Substitutions in a nanobody designed against a bacterial MoaD/ThiS family protein

Target sequence: MNLTVFYFGLLAERRGLSEERLTTSATTPAALYAELDARHGLGLATSDFRAAVNDEFVAWDHPLSENDSVALLPPMSGG

Starting nanobody, the binder (both chains numbered sequentially): QVQLQESGGGLVQAGGSLRLSCAASGRDSNFVTTGWFRQAPGKEREFVTAISRTKGRTNYADSVKGRFTISRDNAKNTAYLQMNSLKPEDTAVYYCAGVFGLGARRVEEYDYWGQGTQVTVSS

Predicted structure:
Amino acid sequence: MNLTVFYFGLLAERRGLSEERLTTSATTPAALYAELDARHGLGLATSDFRAAVNDEFVAWDHPLSENDSVALLPPMSGG
Amino acid sequence: QVQLQESGGGLVQAGGSLRLSCAASGRDSNFVTTGWFRQAPGKEREFVTAISRTKGRTNYADSVKGRFTISRDNAKNTAYLQMNSLKPEDTAVYYCAGVFGLGARRVEEYDYWGQGTQVTVSS
């Protein structure tokens, strides 16, 4: 499955980039993040940020589709 | 510190076109949503349009649909507002704004603001 992933805030800092296209076997944002965390050492729990797919906030078990845009967004306010 | 800088404003005759730019700079200036607002003399600041960084989803105020187009250059961290078929009613100060949120159409939903650029449309 080919996806575009966007990183913001601390996740972008730890990943070293803000956007990438990648190929994965993950079918949910939770599985995708677990793979990225294992690969890059991102180190945040999913309770600390939110997932959006194609500009809509979603649950971490939301099904992903080919060419989805997945954004890993910081929590509102508090910087 | 985040900075937003509008440019491209000016005087134009009715029916003419202008292109505004909003360059974002500074740490954490990669907003999820970038929007344009405008404020005419004696009126409240009103929503014009917005675009998401992620999927490029756009939203337009009814008064500008079909005449204005928002776009984004992620490499330059810059949003553009192409304004065609301008009317005297479009005369206002145009503000660029940014936020780390989705679906924002209200002034209070935007956390970062530029200083504004004047657009004047003469009849």
């Amino acid at each position: 499955m080919n996806l575009t992933v966007f990183y913001f805030g601390l996740l972008a800092e730890r990943r070293g980039l803000s956007e990438e296209r990648l190929t994965t076997s993950a079918t949910t944002p939770a599985a995708l993040y677990a793979e990225l965390d294992a690969r890059h050492g991102l180190g945040l729990a999913t309770s600390d940020f939110r997932a959006a797919v194609n500009d809509e906030f979603v649950a971490w078990d939301h099904p992903l589709s080919e060419n989805d845009s997945v954004a890993l967004l910081p929590p509102m306010s508090g910087g | 510190q985040v900075q937003l800088q509008e440019s491209g404003g000016g005087l134009v005759q009715a029916g003419g076109s202008l292109r505004l730019s909003c360059a974002a700079s500074g740490r954490d200036s990669n907003f999820v949503t970038t929007g344009w607002f405008r404020q005419a003399p004696g009126k409240e600041r009103e929503f014009v349009t917005a675009i998401s960084r992620t999927k490029g989803r756009t939203n337009y105020a009814d008064s500008v649909k079909g005449r204005f187009t928002i776009s984004r250059d992620n490499a330059k961290n810059t949003a553009y507002l192409q304004m065609n078929s301008l009317k005297p009613e479009d005369t206002a100060v145009y503000y660029c704004a940014g936020v780390f949120g989705l679906g924002a159409r209200r002034v209070e939903e935007y956390d970062y603001w530029g200083q504004g650029t004047q657009v004047t449309v003469s009849s």

All structures and effects described here are computed, with each predicted complex scored at its interface, and none is measured.

1. L102N puts a polar amide in place of a hydrophobic side chain in CDR3. The starting design, the current lead, has no reliably modelled position on the target, so its Leu102 has no assignable contacts. The mutant is inferior by the score. It also lacks a settled position, leaving the loss unexplained.

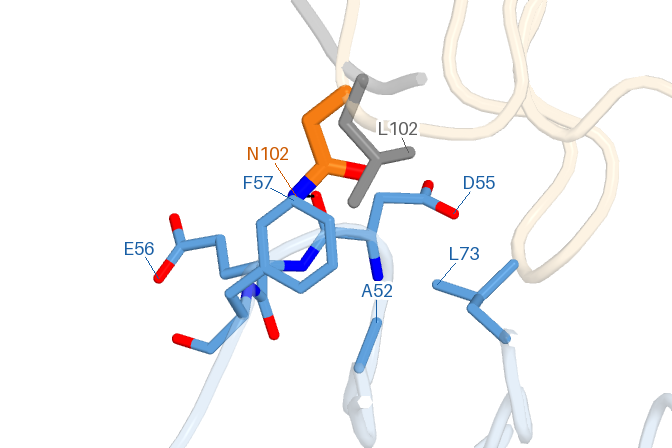
L102N near target Asp55, Glu56 and Phe57, with the old side chain gray, the new one orange and target residues blue. The close-ups each come from a single predicted structure, whose polar contacts are dashed; only those that persist from model to model count as bonds in the text.

2. R53K+T54S makes two conservative changes in CDR2, where the binder's Arg53 and Thr54 have no known partners. Predicted affinity falls. The placement stays uncertain, and neither substitution can be singled out.

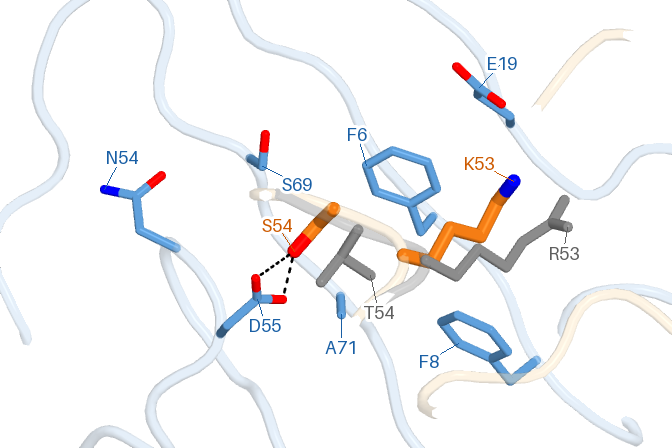
R53K+T54S near target Phe6, Phe8 and Asp55.

3. R27Y exchanges the binder's positively charged Arg27, in CDR1 and likewise without defined contacts, for an aromatic residue. The score is essentially unchanged. No dependable binding geometry emerges, and the starting design remains the lead.

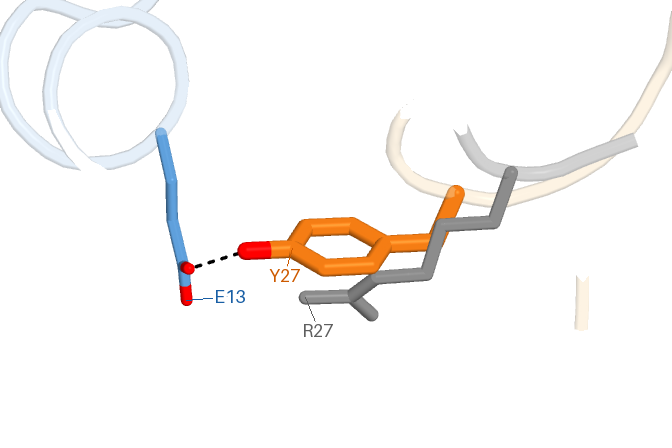
R27Y near target Glu13.

4. D28N+V32P alters two binder residues in CDR1, Asp28 and Val32, neither with established contacts. The pair is predicted to strengthen binding and becomes the current lead. The complex now has a defined geometry, with binder Asn28 against target Met76 and binder Pro32 against target Phe8 and Leu73. Proline may stiffen the loop while fitting this hydrophobic patch, although removing the aspartate's charge could also contribute.

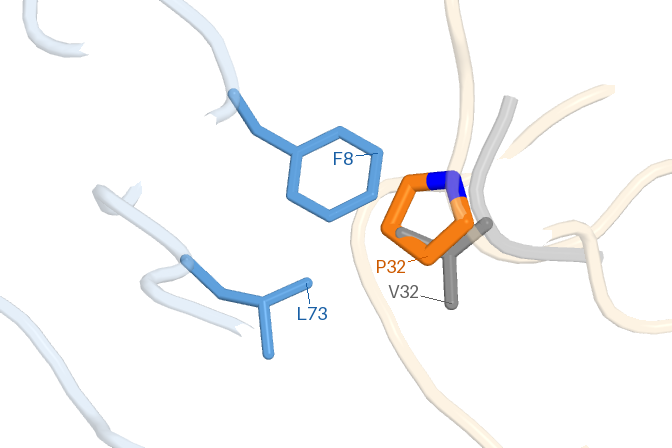
V32P beside target Phe8 and Leu73.

5. N30D+P32G changes CDR1 residues Asn30, which hydrogen-bonds to the backbone of target Tyr7, and Pro32, which rests on target Phe8 and Leu73. Predicted affinity decreases, and the binder's placement becomes uncertain. Glycine gives up both rigidity and hydrophobic surface, a plausible cause, but the new charge at position 30 may share the responsibility.

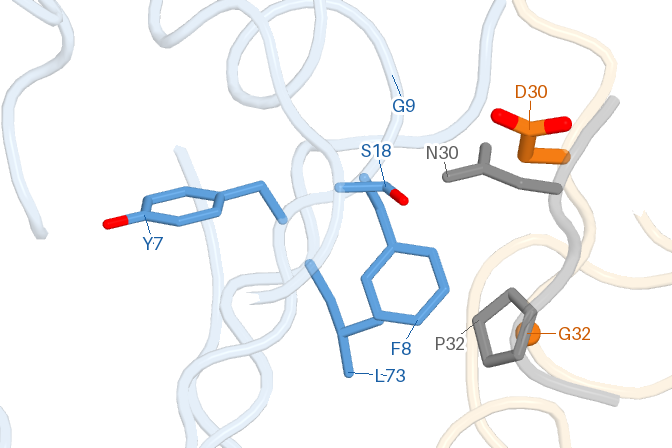
N30D+P32G near target Tyr7, Phe8 and Leu73.

6. F100S+G101E replaces CDR3 residues Phe100, which lies against target Phe8 and Met76, and Gly101, which has no lasting contact. The mutant is level with the lead by the score. Binder Ser100 retains only the Met76 contact, while binder Glu101 forms a salt bridge with target Arg50. The new charge pair may offset the lost aromatic packing.

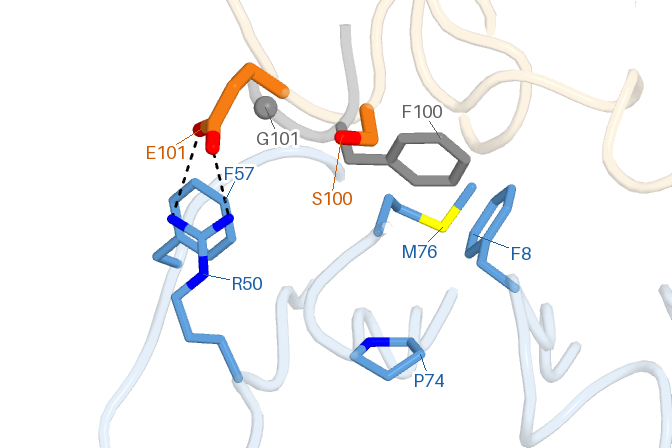
F100S+G101E near target Phe8, Arg50 and Met76.

7. F31L+G56D affects Phe31 in CDR1 and Gly56 in CDR2, which only graze target Phe8 and Asp55, respectively. The result is a large predicted loss, with no reliable placement. Such light contacts do not explain it. The new aspartate may be repelled by target Asp55, or either original residue may support the shape of its loop.

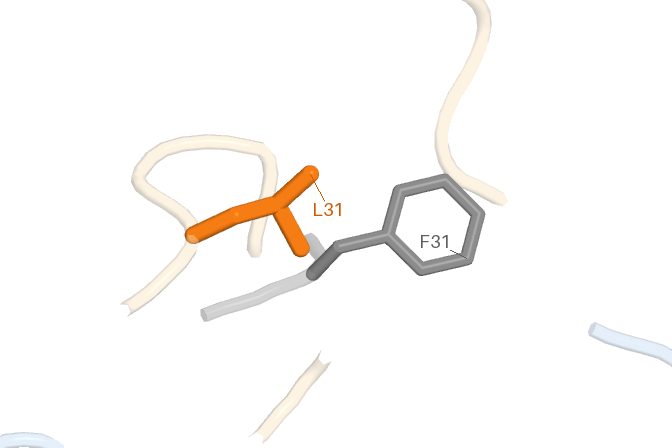
F31L, with no target residue close enough to be drawn.

8. R27N+K55R replaces CDR1's Arg27, now salt-bridged to target Glu13, and CDR2's Lys55, which lies along target Asn54, Asp55 and Ser69. Predicted affinity holds steady. The salt bridge disappears, as do the contacts of binder Asn28 and Phe100 with target Met76. Binder Arg55 adds hydrogen bonds to target Asn54, Ser69 and the Asn67 backbone. These changes may cancel, or each may matter little.

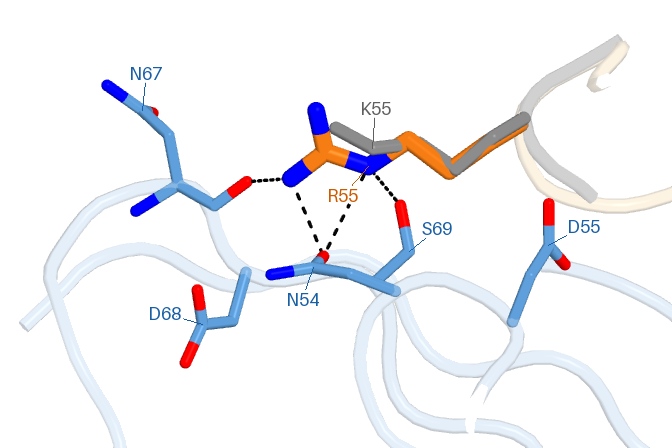
K55R beside target Asn54, Asp55, Asn67 and Ser69.

9. Y112S shrinks the binder's Tyr112, a CDR3 residue with no persistent target contact. The score hardly moves. Serine makes no steady contact either, while binder Asn28 leaves target Met76 and binder Arg57 loses its hydrogen bond to the target's Asn54 backbone. The ring and both contacts appear dispensable.

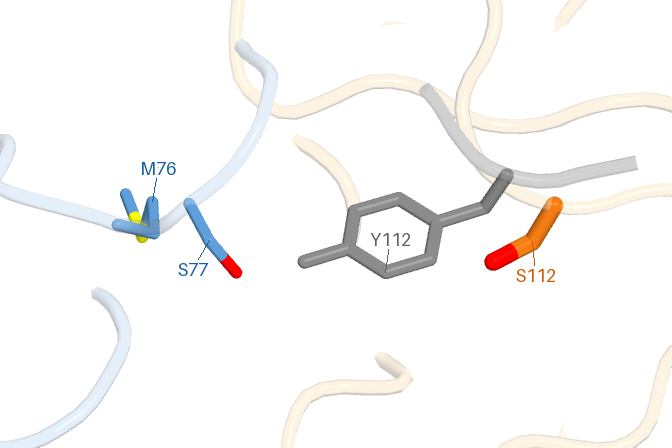
Y112S near target Met76 and Ser77.

10. T54R+D111T replaces CDR2's Thr54, which sits on target Phe6 and Phe8 and hydrogen-bonds to target Asp55, and CDR3's Asp111, which touches target Gly79. Predicted affinity falls sharply, and the model no longer settles on a placement. A long, charged arginine probably fits poorly against the two rings, though its effect is not isolated.

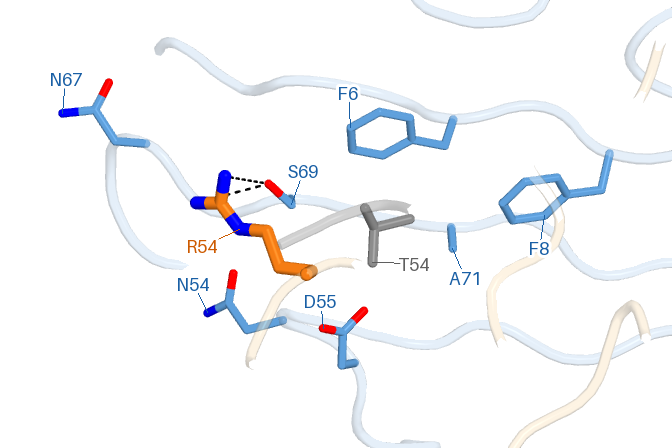
T54R near target Phe6, Phe8 and Asp55.

11. P32W+L102I changes the binder's Pro32, on target Phe8 and Leu73, and its Leu102, which lies against target Asp55, Glu56 and Phe57. This mutant is predicted to weaken binding, and its position is uncertain. Both new residues are hydrophobic, so shape may be the problem: tryptophan is much bulkier than proline, and isoleucine branches closer to the backbone than leucine.

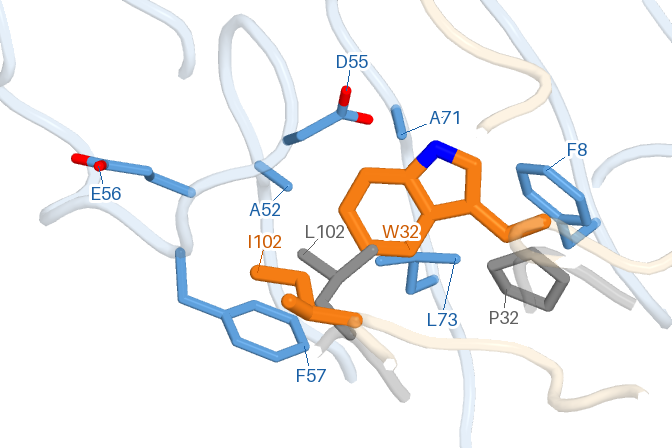
P32W+L102I near target Phe8, Phe57 and Leu73.

12. T54S+D111V trims the binder's Thr54, on target Phe6, Phe8 and Asp55, and replaces its Asp111, next to target Gly79. Neither a gain nor a loss is predicted. Binder Ser54 keeps Phe6 and the Asp55 hydrogen bond but loses Phe8, and binder Val111 merely brushes target Gly78 and Gly79. This tolerance points toward arginine as the likelier problem in mutant 10.

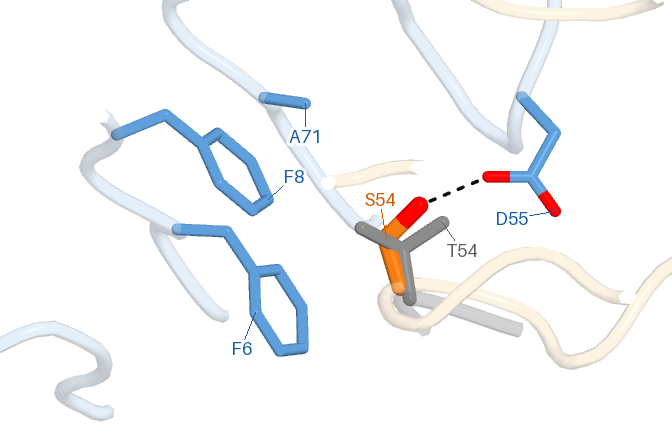
T54S near target Phe6, Phe8 and Asp55.

13. K55R alone replaces the binder lysine lying along target Asn54, Asp55 and Ser69. Predicted affinity stays about the same. Arginine again hydrogen-bonds to target Asn54, Ser69 and the Asn67 backbone, perhaps only replacing bonds to water. Together with mutant 8, this suggests that the salt bridge from binder Arg27 also contributes little.

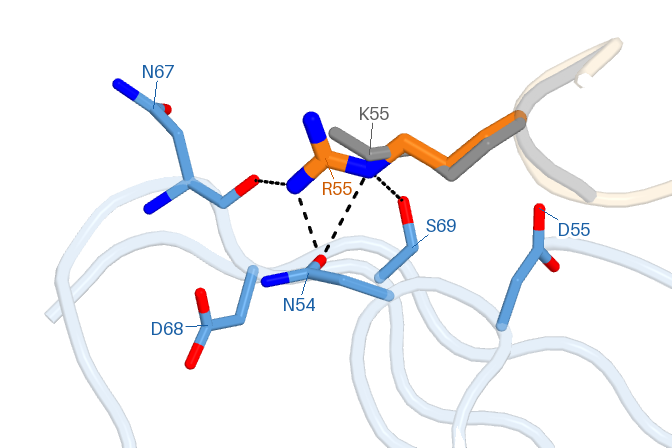
K55R near target Asn54, Asn67 and Ser69.

14. R57K changes CDR2's Arg57, which hydrogen-bonds to the backbone of target Asn54 and leans on target Asp55. The mutant and the lead score alike. Lysine keeps the Asp55 contact and trades the hydrogen bond for a salt bridge with target Glu56. Either positive residue seems to suit this acidic loop.

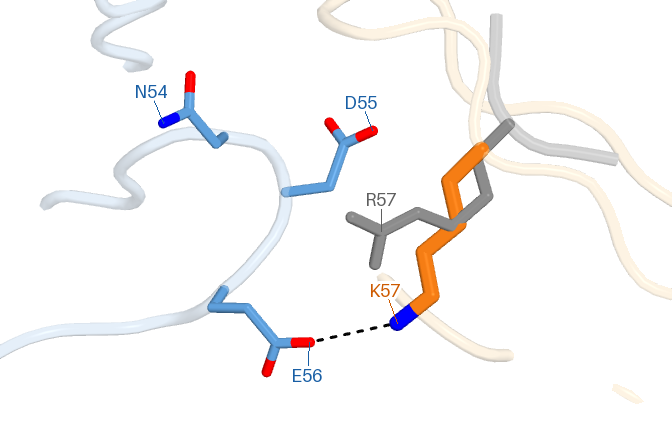
R57K near target Asn54, Asp55 and Glu56.

15. G101E alone adds an acidic side chain at the binder's Gly101, which has no steady partner. Predicted affinity rises, and this mutant becomes the current lead. Glutamate forms a salt bridge with target Arg50 and contacts target Met76. Binder Asn28 and Phe100 leave Met76, and Phe100 gains packing on target Pro74 and a backbone hydrogen bond to Arg50. The charge pair probably anchors CDR3, and F100S appears to have masked its benefit in mutant 6.

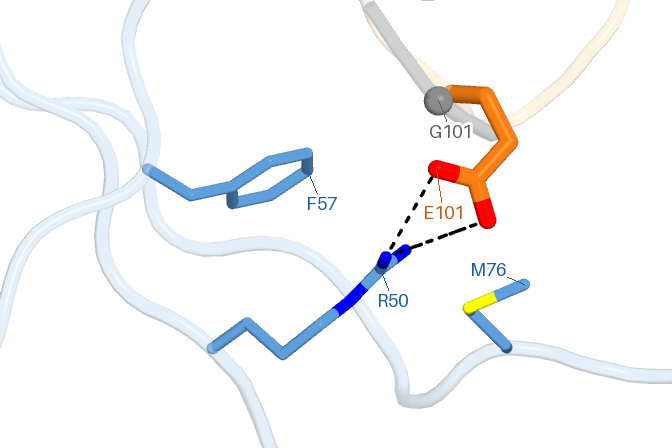
G101E near target Arg50, Phe57 and Met76.

16. F31M+D111G replaces the binder's Phe31 and Asp111, which in this lead only skim target Phe8 and Ser77, respectively. No appreciable change is predicted. Methionine keeps the faint contact and glycine makes none, while binder Phe100 returns to target Met76, giving up Pro74 and the Arg50 hydrogen bond. Neither original side chain seems essential.

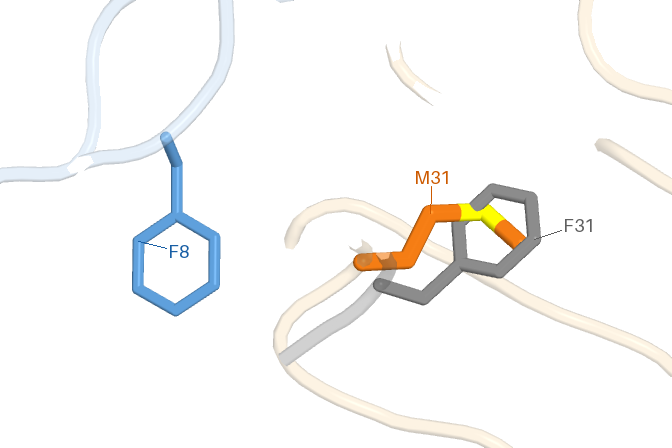
F31M near target Phe8.

17. E101I puts a hydrophobic residue in place of the binder's Glu101, which pairs with target Arg50 and touches target Met76. The mutant is far inferior by the score. Isoleucine finds no stable contact, and binder Phe100 again trades Pro74 and the Arg50 hydrogen bond for Met76. That shift was tolerated in mutant 16, so the missing salt bridge is the likelier cause.

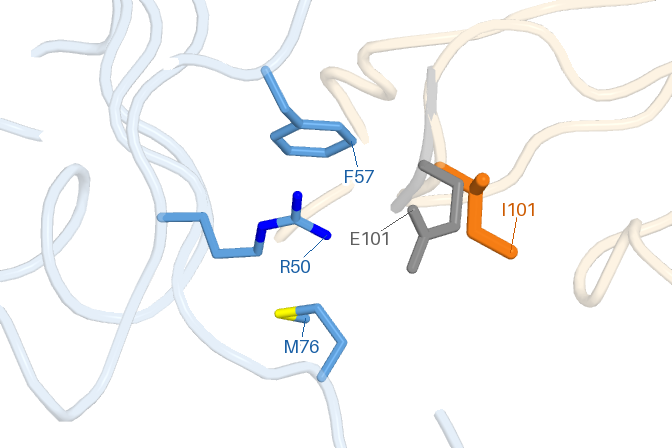
E101I near target Arg50 and Met76.

18. T54I replaces the binder threonine that contacts target Phe6 and Phe8 and hydrogen-bonds to target Asp55. Predicted affinity increases greatly, making this the current lead. Isoleucine cannot form that hydrogen bond, but it packs against all three residues and reaches target Ala71, while binder Arg57 gains contact with Asp55. It probably fills a hydrophobic site that threonine and serine cover only partly and that arginine suits poorly.

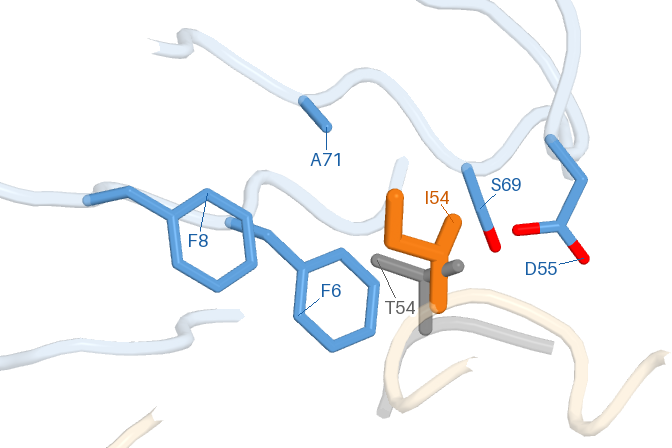
T54I near target Phe6, Phe8, Asp55 and Ala71.

19. N30Q+K55T changes the binder's Asn30, now only lightly touching target Phe8 and Ser18, and its Lys55, which contacts target Asn54, Asp55 and Ser69 and hydrogen-bonds to Asp55 through its backbone. The mutant is superior by the score and becomes the current lead. Binder Gln30 hydrogen-bonds to Ser18, and binder Thr55 contacts Asn54 and hydrogen-bonds to Asp55, from which binder Ile54 withdraws. Glutamine's reach or threonine's compact hydroxyl could explain the gain, but neither is tested alone.

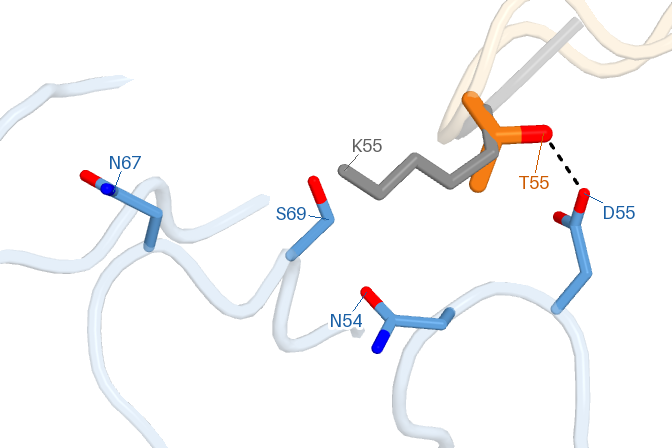
K55T near target Asn54, Asp55 and Ser69.

The best design overall carries D28N+N30Q+V32P+T54I+K55T+G101E. It is far superior to the start by the score, and its interface is confidently predicted.

Final sequence: QVQLQESGGGLVQAGGSLRLSCAASGRNSQFPTTGWFRQAPGKEREFVTAISRITGRTNYADSVKGRFTISRDNAKNTAYLQMNSLKPEDTAVYYCAGVFELGARRVEEYDYWGQGTQVTVSS

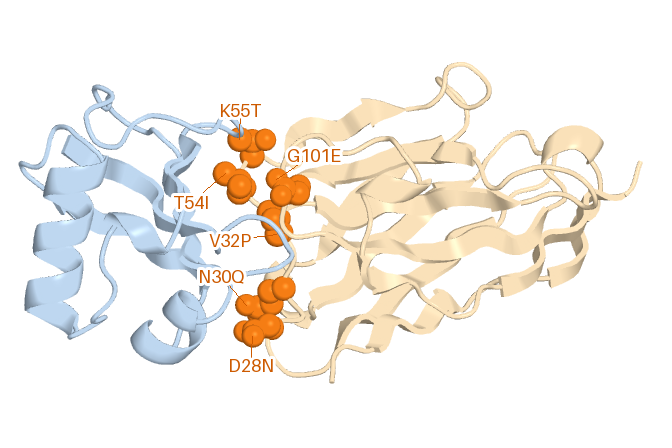
The final complex, with the target pale blue, the binder pale orange and the side chains that differ from the start as orange spheres.

The predictions favor a binder that covers the target's hydrophobic strand residues Phe6, Phe8, Ala71 and Leu73 and offers a negative charge to target Arg50. The strongest evidence, from single substitutions, supports isoleucine at binder position 54 and glutamate at 101. Compact proline at 32, phenylalanine at 100 and leucine at 102 extend the hydrophobic cover, though their individual contributions are less certain.

Around this core, the models favor polar partners. Binder Ser52, Thr55 and Arg57 engage target Asp55, binder Gln30 reaches target Ser18, and binder Arg27 and Asn28 meet target Glu13. Binder positions 27, 111 and 112 appear tolerant, and extra hydrogen bonds from arginine at 55 bring no predicted gain.

The clearest change to avoid is replacing the binder's Glu101 with a hydrophobic residue. On the weaker evidence of paired substitutions, the predictions also disfavor arginine at binder position 54, glycine or tryptophan at 32, and aspartate at 56, close to the target's own Asp55.